Substitutions in a minibinder against a bacterial tetratricopeptide repeat protein

The binder covered a largely helical surface of a bacterial tetratricopeptide repeat protein, where aliphatic side chains lay among tyrosines and histidines, with an aspartate nearby.

Target sequence: MKEGDSAFEKDFFNSALKHYEYAEDLIPNPHTDWEIALHVYVALGDCYFNLENYESANYCYNRALLCPDGIGCGYVWLGLGESLYELNRLEEAKDALMRAYILEGEDIFEDEKYFDIIKEVI

Starting minibinder, 71 residues: MDEELEALIIAYLAGGPEGLETPEEVERAERAINEMTPEELVKLVMKELMENPELQSNKKAFRRMFKRIAQ

Computed backbone of the complex, before any changes:
Amino acid sequence: MKEGDSAFEKDFFNSALKHYEYAEDLIPNPHTDWEIALHVYVALGDCYFNLENYESANYCYNRALLCPDGIGCGYVWLGLGESLYELNRLEEAKDALMRAYILEGEDIFEDEKYFDIIKEVI
Amino acid sequence: MDEELEALIIAYLAGGPEGLETPEEVERAERAINEMTPEELVKLVMKELMENPELQSNKKAFRRMFKRIAQ
Repeated sequence: MKEGDSAFEKDFFNSALKHYEYAEDLIPNPHTDWEIALHVYVALGDCYFNLENYESANYCYNRALLCPDGIGCGYVWLGLGESLYELNRLEEAKDALMRAYILEGEDIFEDEKYFDIIKEVI
Repeated sequence: MDEELEALIIAYLAGGPEGLETPEEVERAERAINEMTPEELVKLVMKELMENPELQSNKKAFRRMFKRIAQ
């Protein structure tokens, strides 16, 4: 049931997105000064990524990098790199994906296509 | 809402029924969750996370809680 599954997935991510946006509003400004904001922006980025809104996903992962310890989180770099890949910003994608690899190793990559573009420079 | 019940709700959202010690605790948490709106649950989760830095380090628990709220 391809259509049914796709509609269900979009409804789920749209609902999750609404809840994460409400969570973002509960964080005092500036949002990125708070440790919890890292988790919220990663979650927002993941929602947008799964909805194939790669521009918004890219924005959210960049916000996550501004949060405390965000630049040390390989999962943030992975999301950013995947979003950049889908936006056809391949040189930027390679840089972000390489940072994810350095931090977490090969196992963080679930979809091989993203790891494939950095294999040549490892 | 008392602190014990809040802790039961958070534990349930993070780990499901097996995250609690007794069937009575599970029933109490489930009843409270069913009586709350998703917005009230998000508010409780964010309050507890901001007050408890140890909980903030567990990315999987964070996602599980919001996944349960969204369903």

At the start, helix 3 of the binder lay against target H19, Y22, A23, L26, I27 and I36. Helix 4 reached target I36 and H39, and helix 5 covered a patch that included target F12, Y20, H39, V40 and D46. All structures and outcomes here were computed from models of the interface rather than measured. Each candidate was made from the best design so far, called the reference, and compared with it.

After K to P at position 59, in binder helix 5, the predicted affinity for the target was higher. Both lysine and proline rested against target H39, so the contacts alone did not explain the gain. Proline restricts the backbone and may have steadied this part of the helix in a useful geometry. P59 was carried forward.

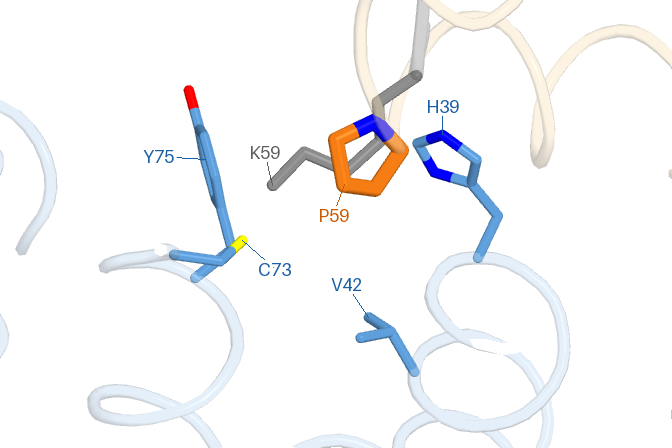
K to P at binder position 59, with the old side chain gray, the new one orange, and target H39, V42, C73 and Y75 blue. Only one of the repeated predictions is pictured each time, with dashes for its possible hydrogen bonds; the description keeps to bonds found in a majority of the models.

Following F to M at position 62, in helix 5, the modelled complex was far less stable. Phenylalanine had touched target Y20, I36, H39, V40 and A43, whereas the methionine candidate could not be placed with confidence. A flexible chain was probably a poor replacement for a broad ring in this mostly nonpolar patch. F62 stayed.

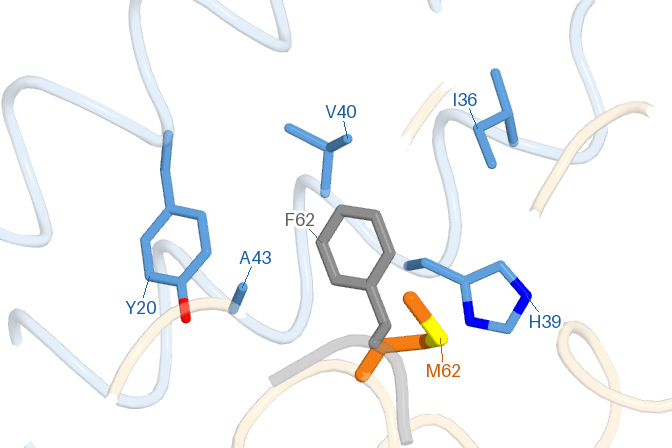
F to M at binder position 62, with target Y20, I36, H39, V40 and A43.

Substituting F to I at position 62 was expected to weaken binding greatly. Of the ring's partners, isoleucine kept only target H39. Binder F66 also lost target H19 and A23, and binder K67 lost target F12, although binder Q56 and A70 gained packing against target H39 and F12, respectively. Hydrophobicity without the ring's reach appeared insufficient, and F62 was retained.

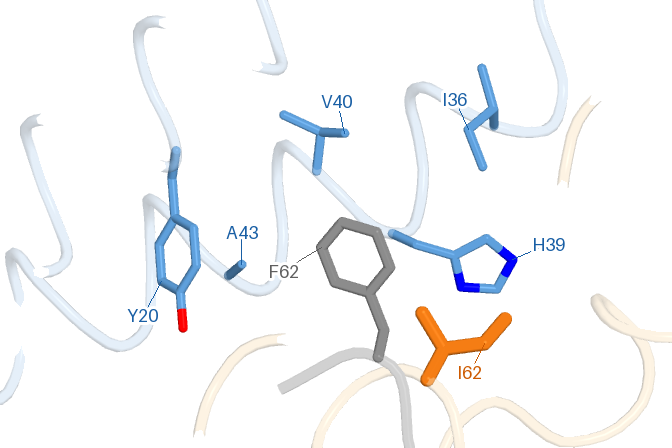
F to I at binder position 62, with target Y20, I36, H39, V40 and A43.

Against the target, the candidate with L to A at position 49, in helix 3, was predicted to perform better than the reference. Alanine still touched target I36, while binder M50 and Q56 stopped packing there. New contacts joined binder R63, I69 and A70 to target A43, H19 and A16, respectively. The smaller side chain may have let helix 5 settle closer. A49 joined P59 in the reference.

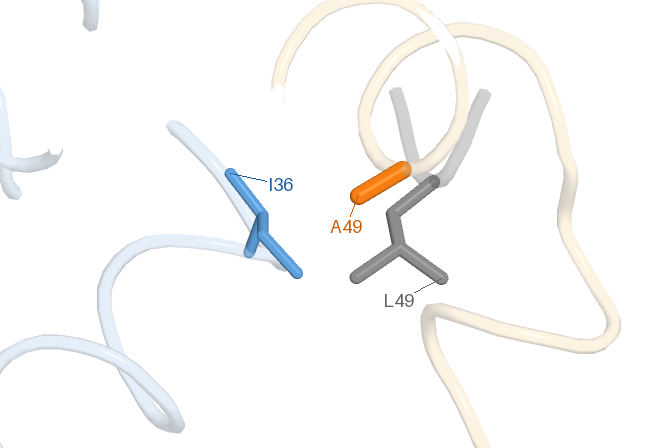
L to A at binder position 49, beside target I36.

After R to D at position 63, in helix 5, the computed affinity was far lower. Arginine had lain against target A43 and formed a salt bridge with target D46. Aspartate made a hydrogen bond to target Y20 but put its negative charge near that same D46. Repulsion and lost packing probably outweighed the new bond, and the substitution was dropped.

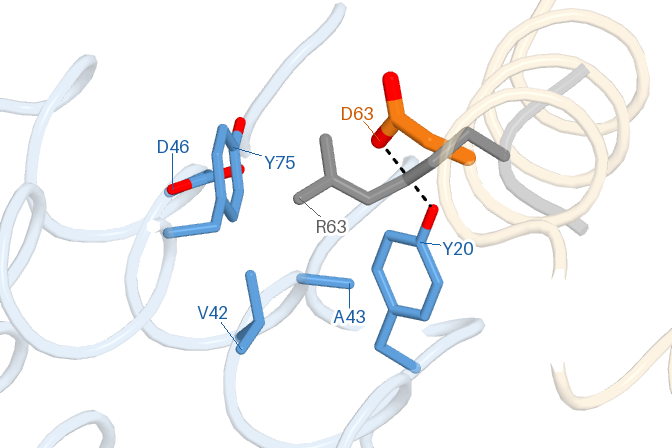
R to D at binder position 63, with target Y20, A43 and D46.

Following M to I at position 46, in helix 3, the predicted complex was much less stable. Isoleucine kept target A23, L26 and I36 but no longer reached I27 or V40. Binder F62, R63 and F66 also lost contacts, while binder Q56 and P59 gained some. Methionine's longer, unbranched chain seemed to fit this nonpolar patch better, and M46 was kept.

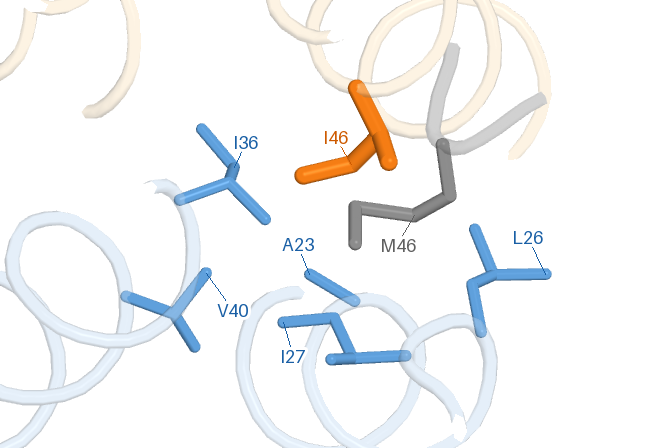
M to I at binder position 46, with target A23, L26, I27, I36 and V40.

Changing E to W at position 39, in helix 3, was expected to weaken binding sharply. Glutamate had rested on target Y22, and the tryptophan candidate gave no reliable bound arrangement. Although aromatic rings can pair favorably, the bulky indole may not have had room here. The reference was unchanged.

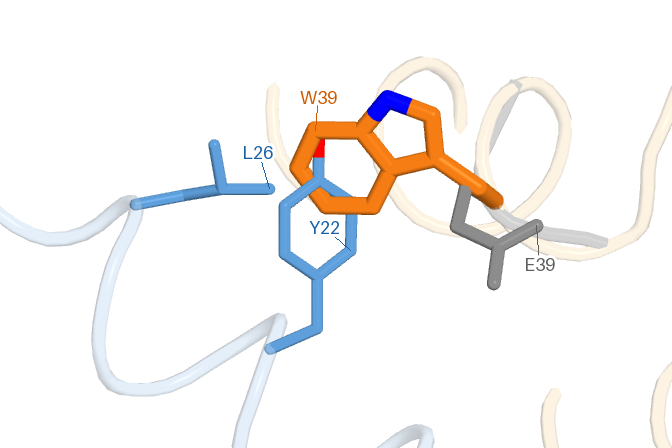
E to W at binder position 39, overlaid on the earlier design's pose, with target Y22 and L26.

The candidate with R to Y at position 63 performed far better than the reference in the predictions. Tyrosine gave up the salt bridge to target D46, kept target A43, and both packed against target H39 and hydrogen bonded to its backbone. Binder M46 lost target V40, and binder A70 lost target A16. A ring for packing, tipped with a hydroxyl for bonding, apparently suited this site better than either charge had. Y63 was carried forward with A49 and P59.

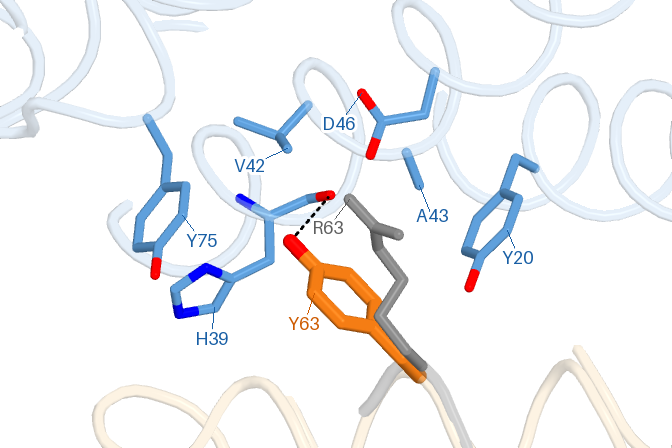
R to Y at binder position 63, with target Y20, H39, A43 and D46.

After E to Q at position 39, the predicted affinity was about the same. Glutamine lay against target Y22 as glutamate had. The two are similar in size, so the result suggested that the negative charge contributed little. The reference kept E39.

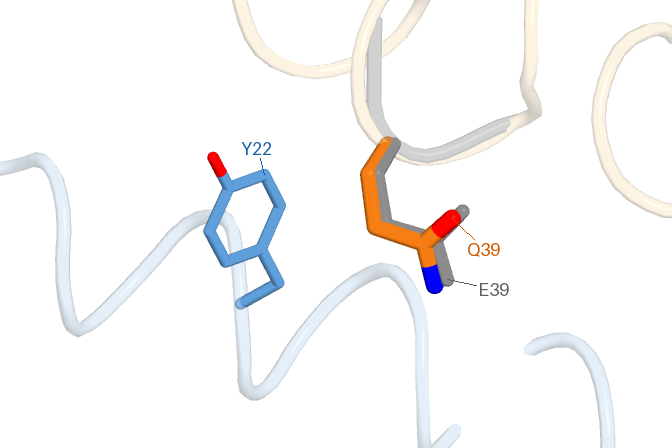
E to Q at binder position 39, beside target Y22.

Following E to D at position 39, the modelled complex was about equally stable. The shorter aspartate still reached target Y22. This position seemed to accept modest polar side chains with some freedom in length and charge, though it had not accepted tryptophan. Binder E39 again stayed.

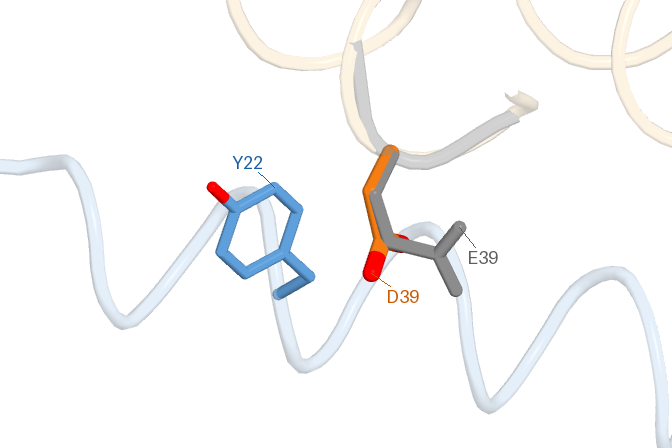
E to D at binder position 39, beside target Y22.

Substituting F to T at position 66, in helix 5, was expected to weaken binding greatly. Phenylalanine had spanned target H19, Y20 and A23, of which threonine reached only Y20. Binder V42 lost target H19, and binder Q56 and Y63 lost their hydrogen bonds to target H39. New contacts from binder K43 to target Y22 and binder Q56 to target W34 suggested that the interface shifted without the large ring. F66 was retained.

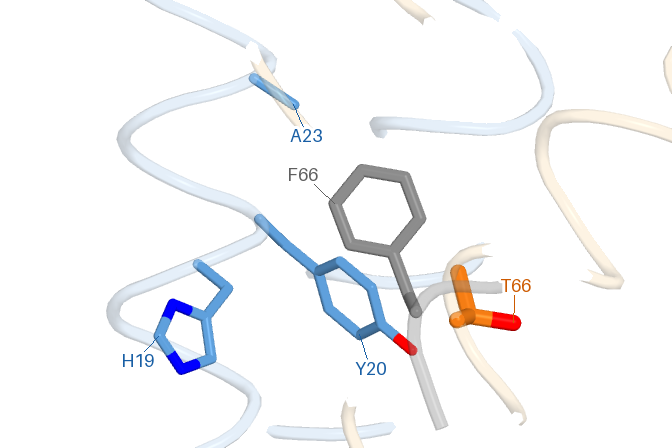
F to T at binder position 66, with target H19, Y20 and A23.

Against the target, the candidate with P to K at position 59 was predicted to perform far worse than the reference. The restored lysine still touched target H39, but binder Y63 lost both its packing and its hydrogen bond there. This supported the idea that proline helped position helix 5, and P59 stayed.

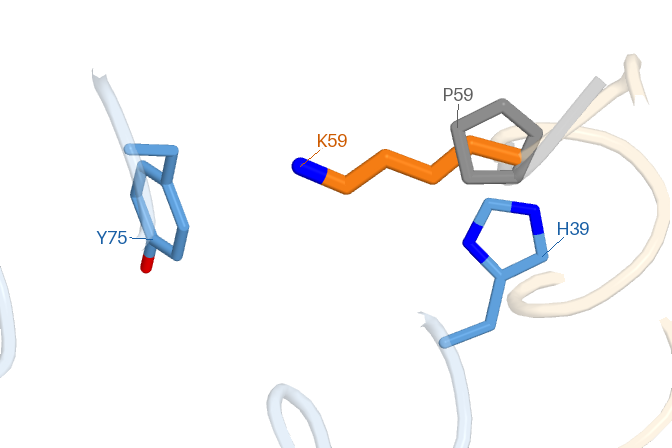
P to K at binder position 59, with target H39 and Y75.

After P to V at position 59, the computed affinity was much lower. Valine also kept contact with target H39, yet binder Y63 stopped packing against that histidine and binder I69 lost target H19. Since neither lysine nor a small nonpolar residue could replace it, proline's advantage probably lay in its ring and constrained backbone. Valine was not adopted.

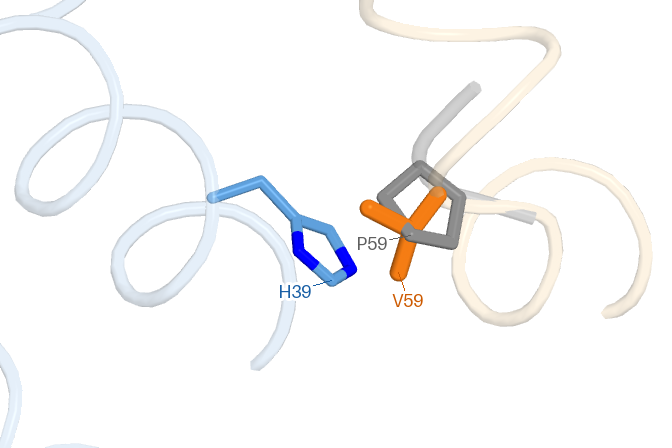
P to V at binder position 59, beside target H39.

Following I to Y at position 69, in helix 5, the predicted complex was far less stable. Isoleucine had leaned on target H19, while the tyrosine candidate had no dependable placement. The longer ring may have crowded this part of the interface, but there were no reliable new contacts to confirm it. I69 was kept.

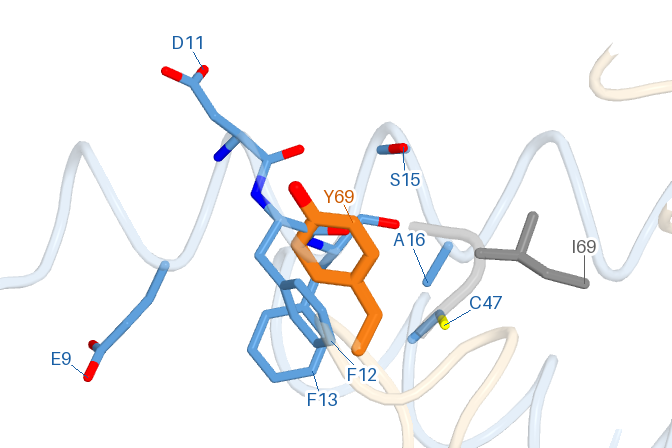
I to Y at binder position 69, overlaid on the earlier design's pose, with target residues including F12, S15 and A16.

Changing M to K at position 50, in helix 3, was expected to weaken binding severely. Methionine had nestled against the target loop residues I27, P28 and W34. With lysine, the binder's position was uncertain. Setting a charged amine among these nonpolar groups would plausibly cost it contact with water and give little in return. M50 stayed.

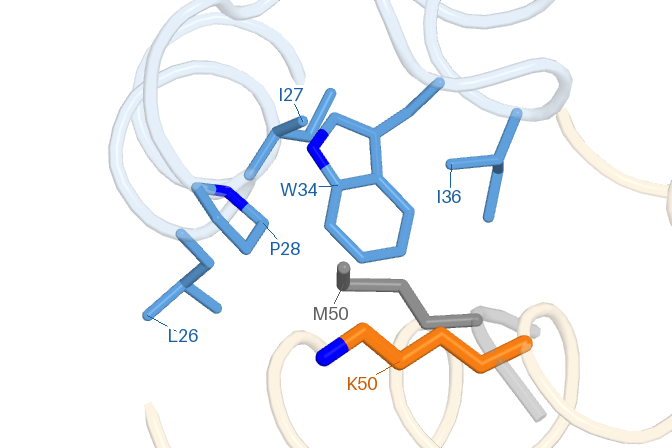
M to K at binder position 50, with target L26, I27, P28, W34 and I36.

The candidate with Q to Y at position 56, in helix 4, performed far worse than the reference in the modelling. The hydrogen bond from this residue's backbone to target H39 survived, and binder M46 regained target V40. However, binder Y63 lost its packing and hydrogen bond at target H39, and binder I69 lost target H19. The added bulk may have displaced helix 5. Q56 was retained.

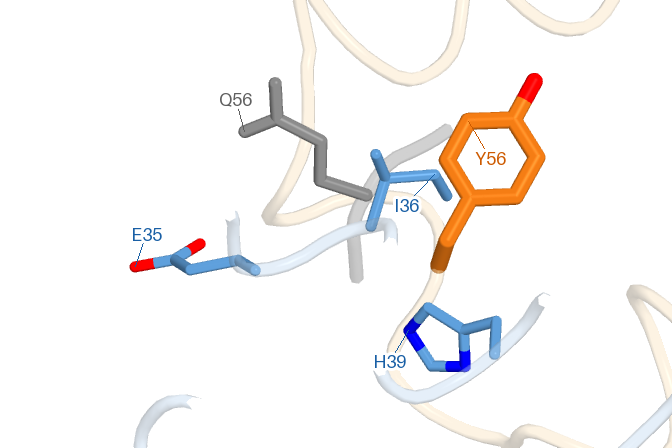
Q to Y at binder position 56, with target E35, I36 and H39.

After A to L at position 49, the predicted affinity was far lower. Leucine touched target I36 as alanine had. Binder Q56 regained packing and a hydrogen bond there, and binder F62 regained target Y20. In exchange, binder Y63 lost both kinds of contact with target H39, and binder I69 left target H19. The larger residue seemed to favor a different seating at the expense of more valuable contacts. A49 stayed.

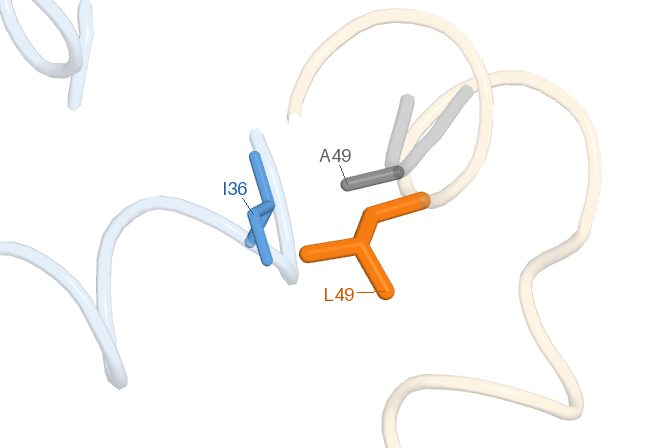
A to L at binder position 49, beside target I36.

Following V to K at position 42, in helix 3, the modelled complex was much less stable. Valine had fitted against target H19, Y22 and A23, and no trustworthy arrangement emerged with lysine. A long, charged side chain was probably ill suited to a space occupied by a compact nonpolar one. Binder V42 was kept.

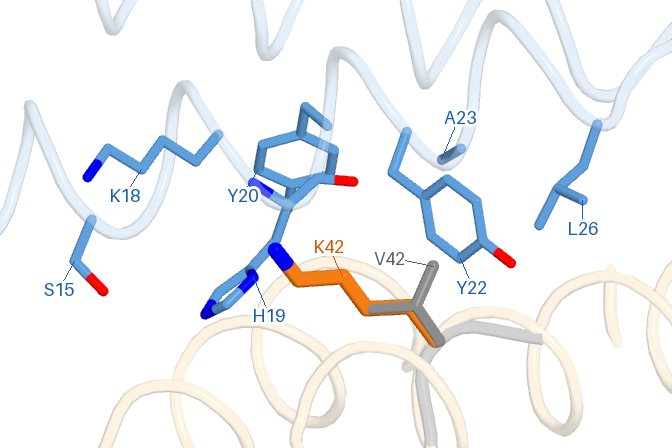
V to K at binder position 42, overlaid on the earlier design's pose, with target residues including H19, Y22 and A23.

The best design overall combined L to A at position 49, K to P at position 59 and R to Y at position 63. Its predicted binding was far better than that of the starting design, and its interface was modelled with confidence.

Final sequence: MDEELEALIIAYLAGGPEGLETPEEVERAERAINEMTPEELVKLVMKEAMENPELQSNPKAFYRMFKRIAQ

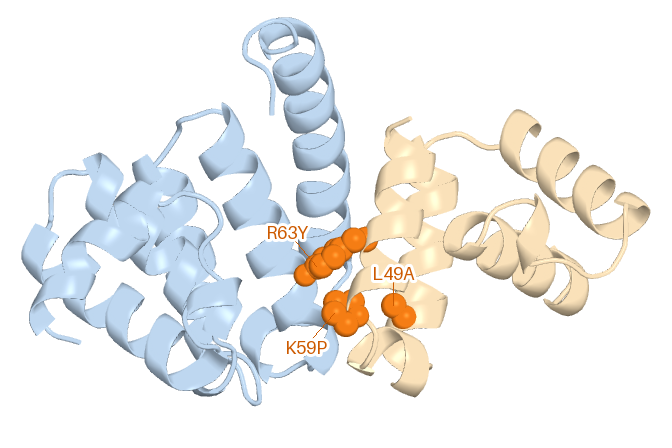
The whole final complex, with the target pale blue, the binder pale orange, and the side chains that differ from the start as orange spheres.

Taken together, the predictions favored a binder with an aromatic face on helix 5. They preferred F62 against target I36, H39 and V40, F66 across target H19, Y20 and A23, and Y63 against target H39 and A43, with a hydrogen bond to that histidine's backbone. On helix 3 they favored nonpolar side chains of particular shapes: compact V42 beside target H19, Y22 and A23, unbranched M46 among target A23, L26, I27 and I36, and M50 against the target loop.

The predictions also favored a small alanine at binder position 49, proline at 59, and glutamine over tyrosine at 56, all of which appeared to help Y63 stay seated. Isoleucine was preferred to tyrosine at 69, while binder position 39 accepted glutamate, glutamine or aspartate. The changes to avoid, by these calculations, were removing the rings at binder positions 62 and 66, branching at 46, lysine at 42 or 50, a negative charge at 63 near target D46, and added bulk at binder positions 39, 49, 56 or 69.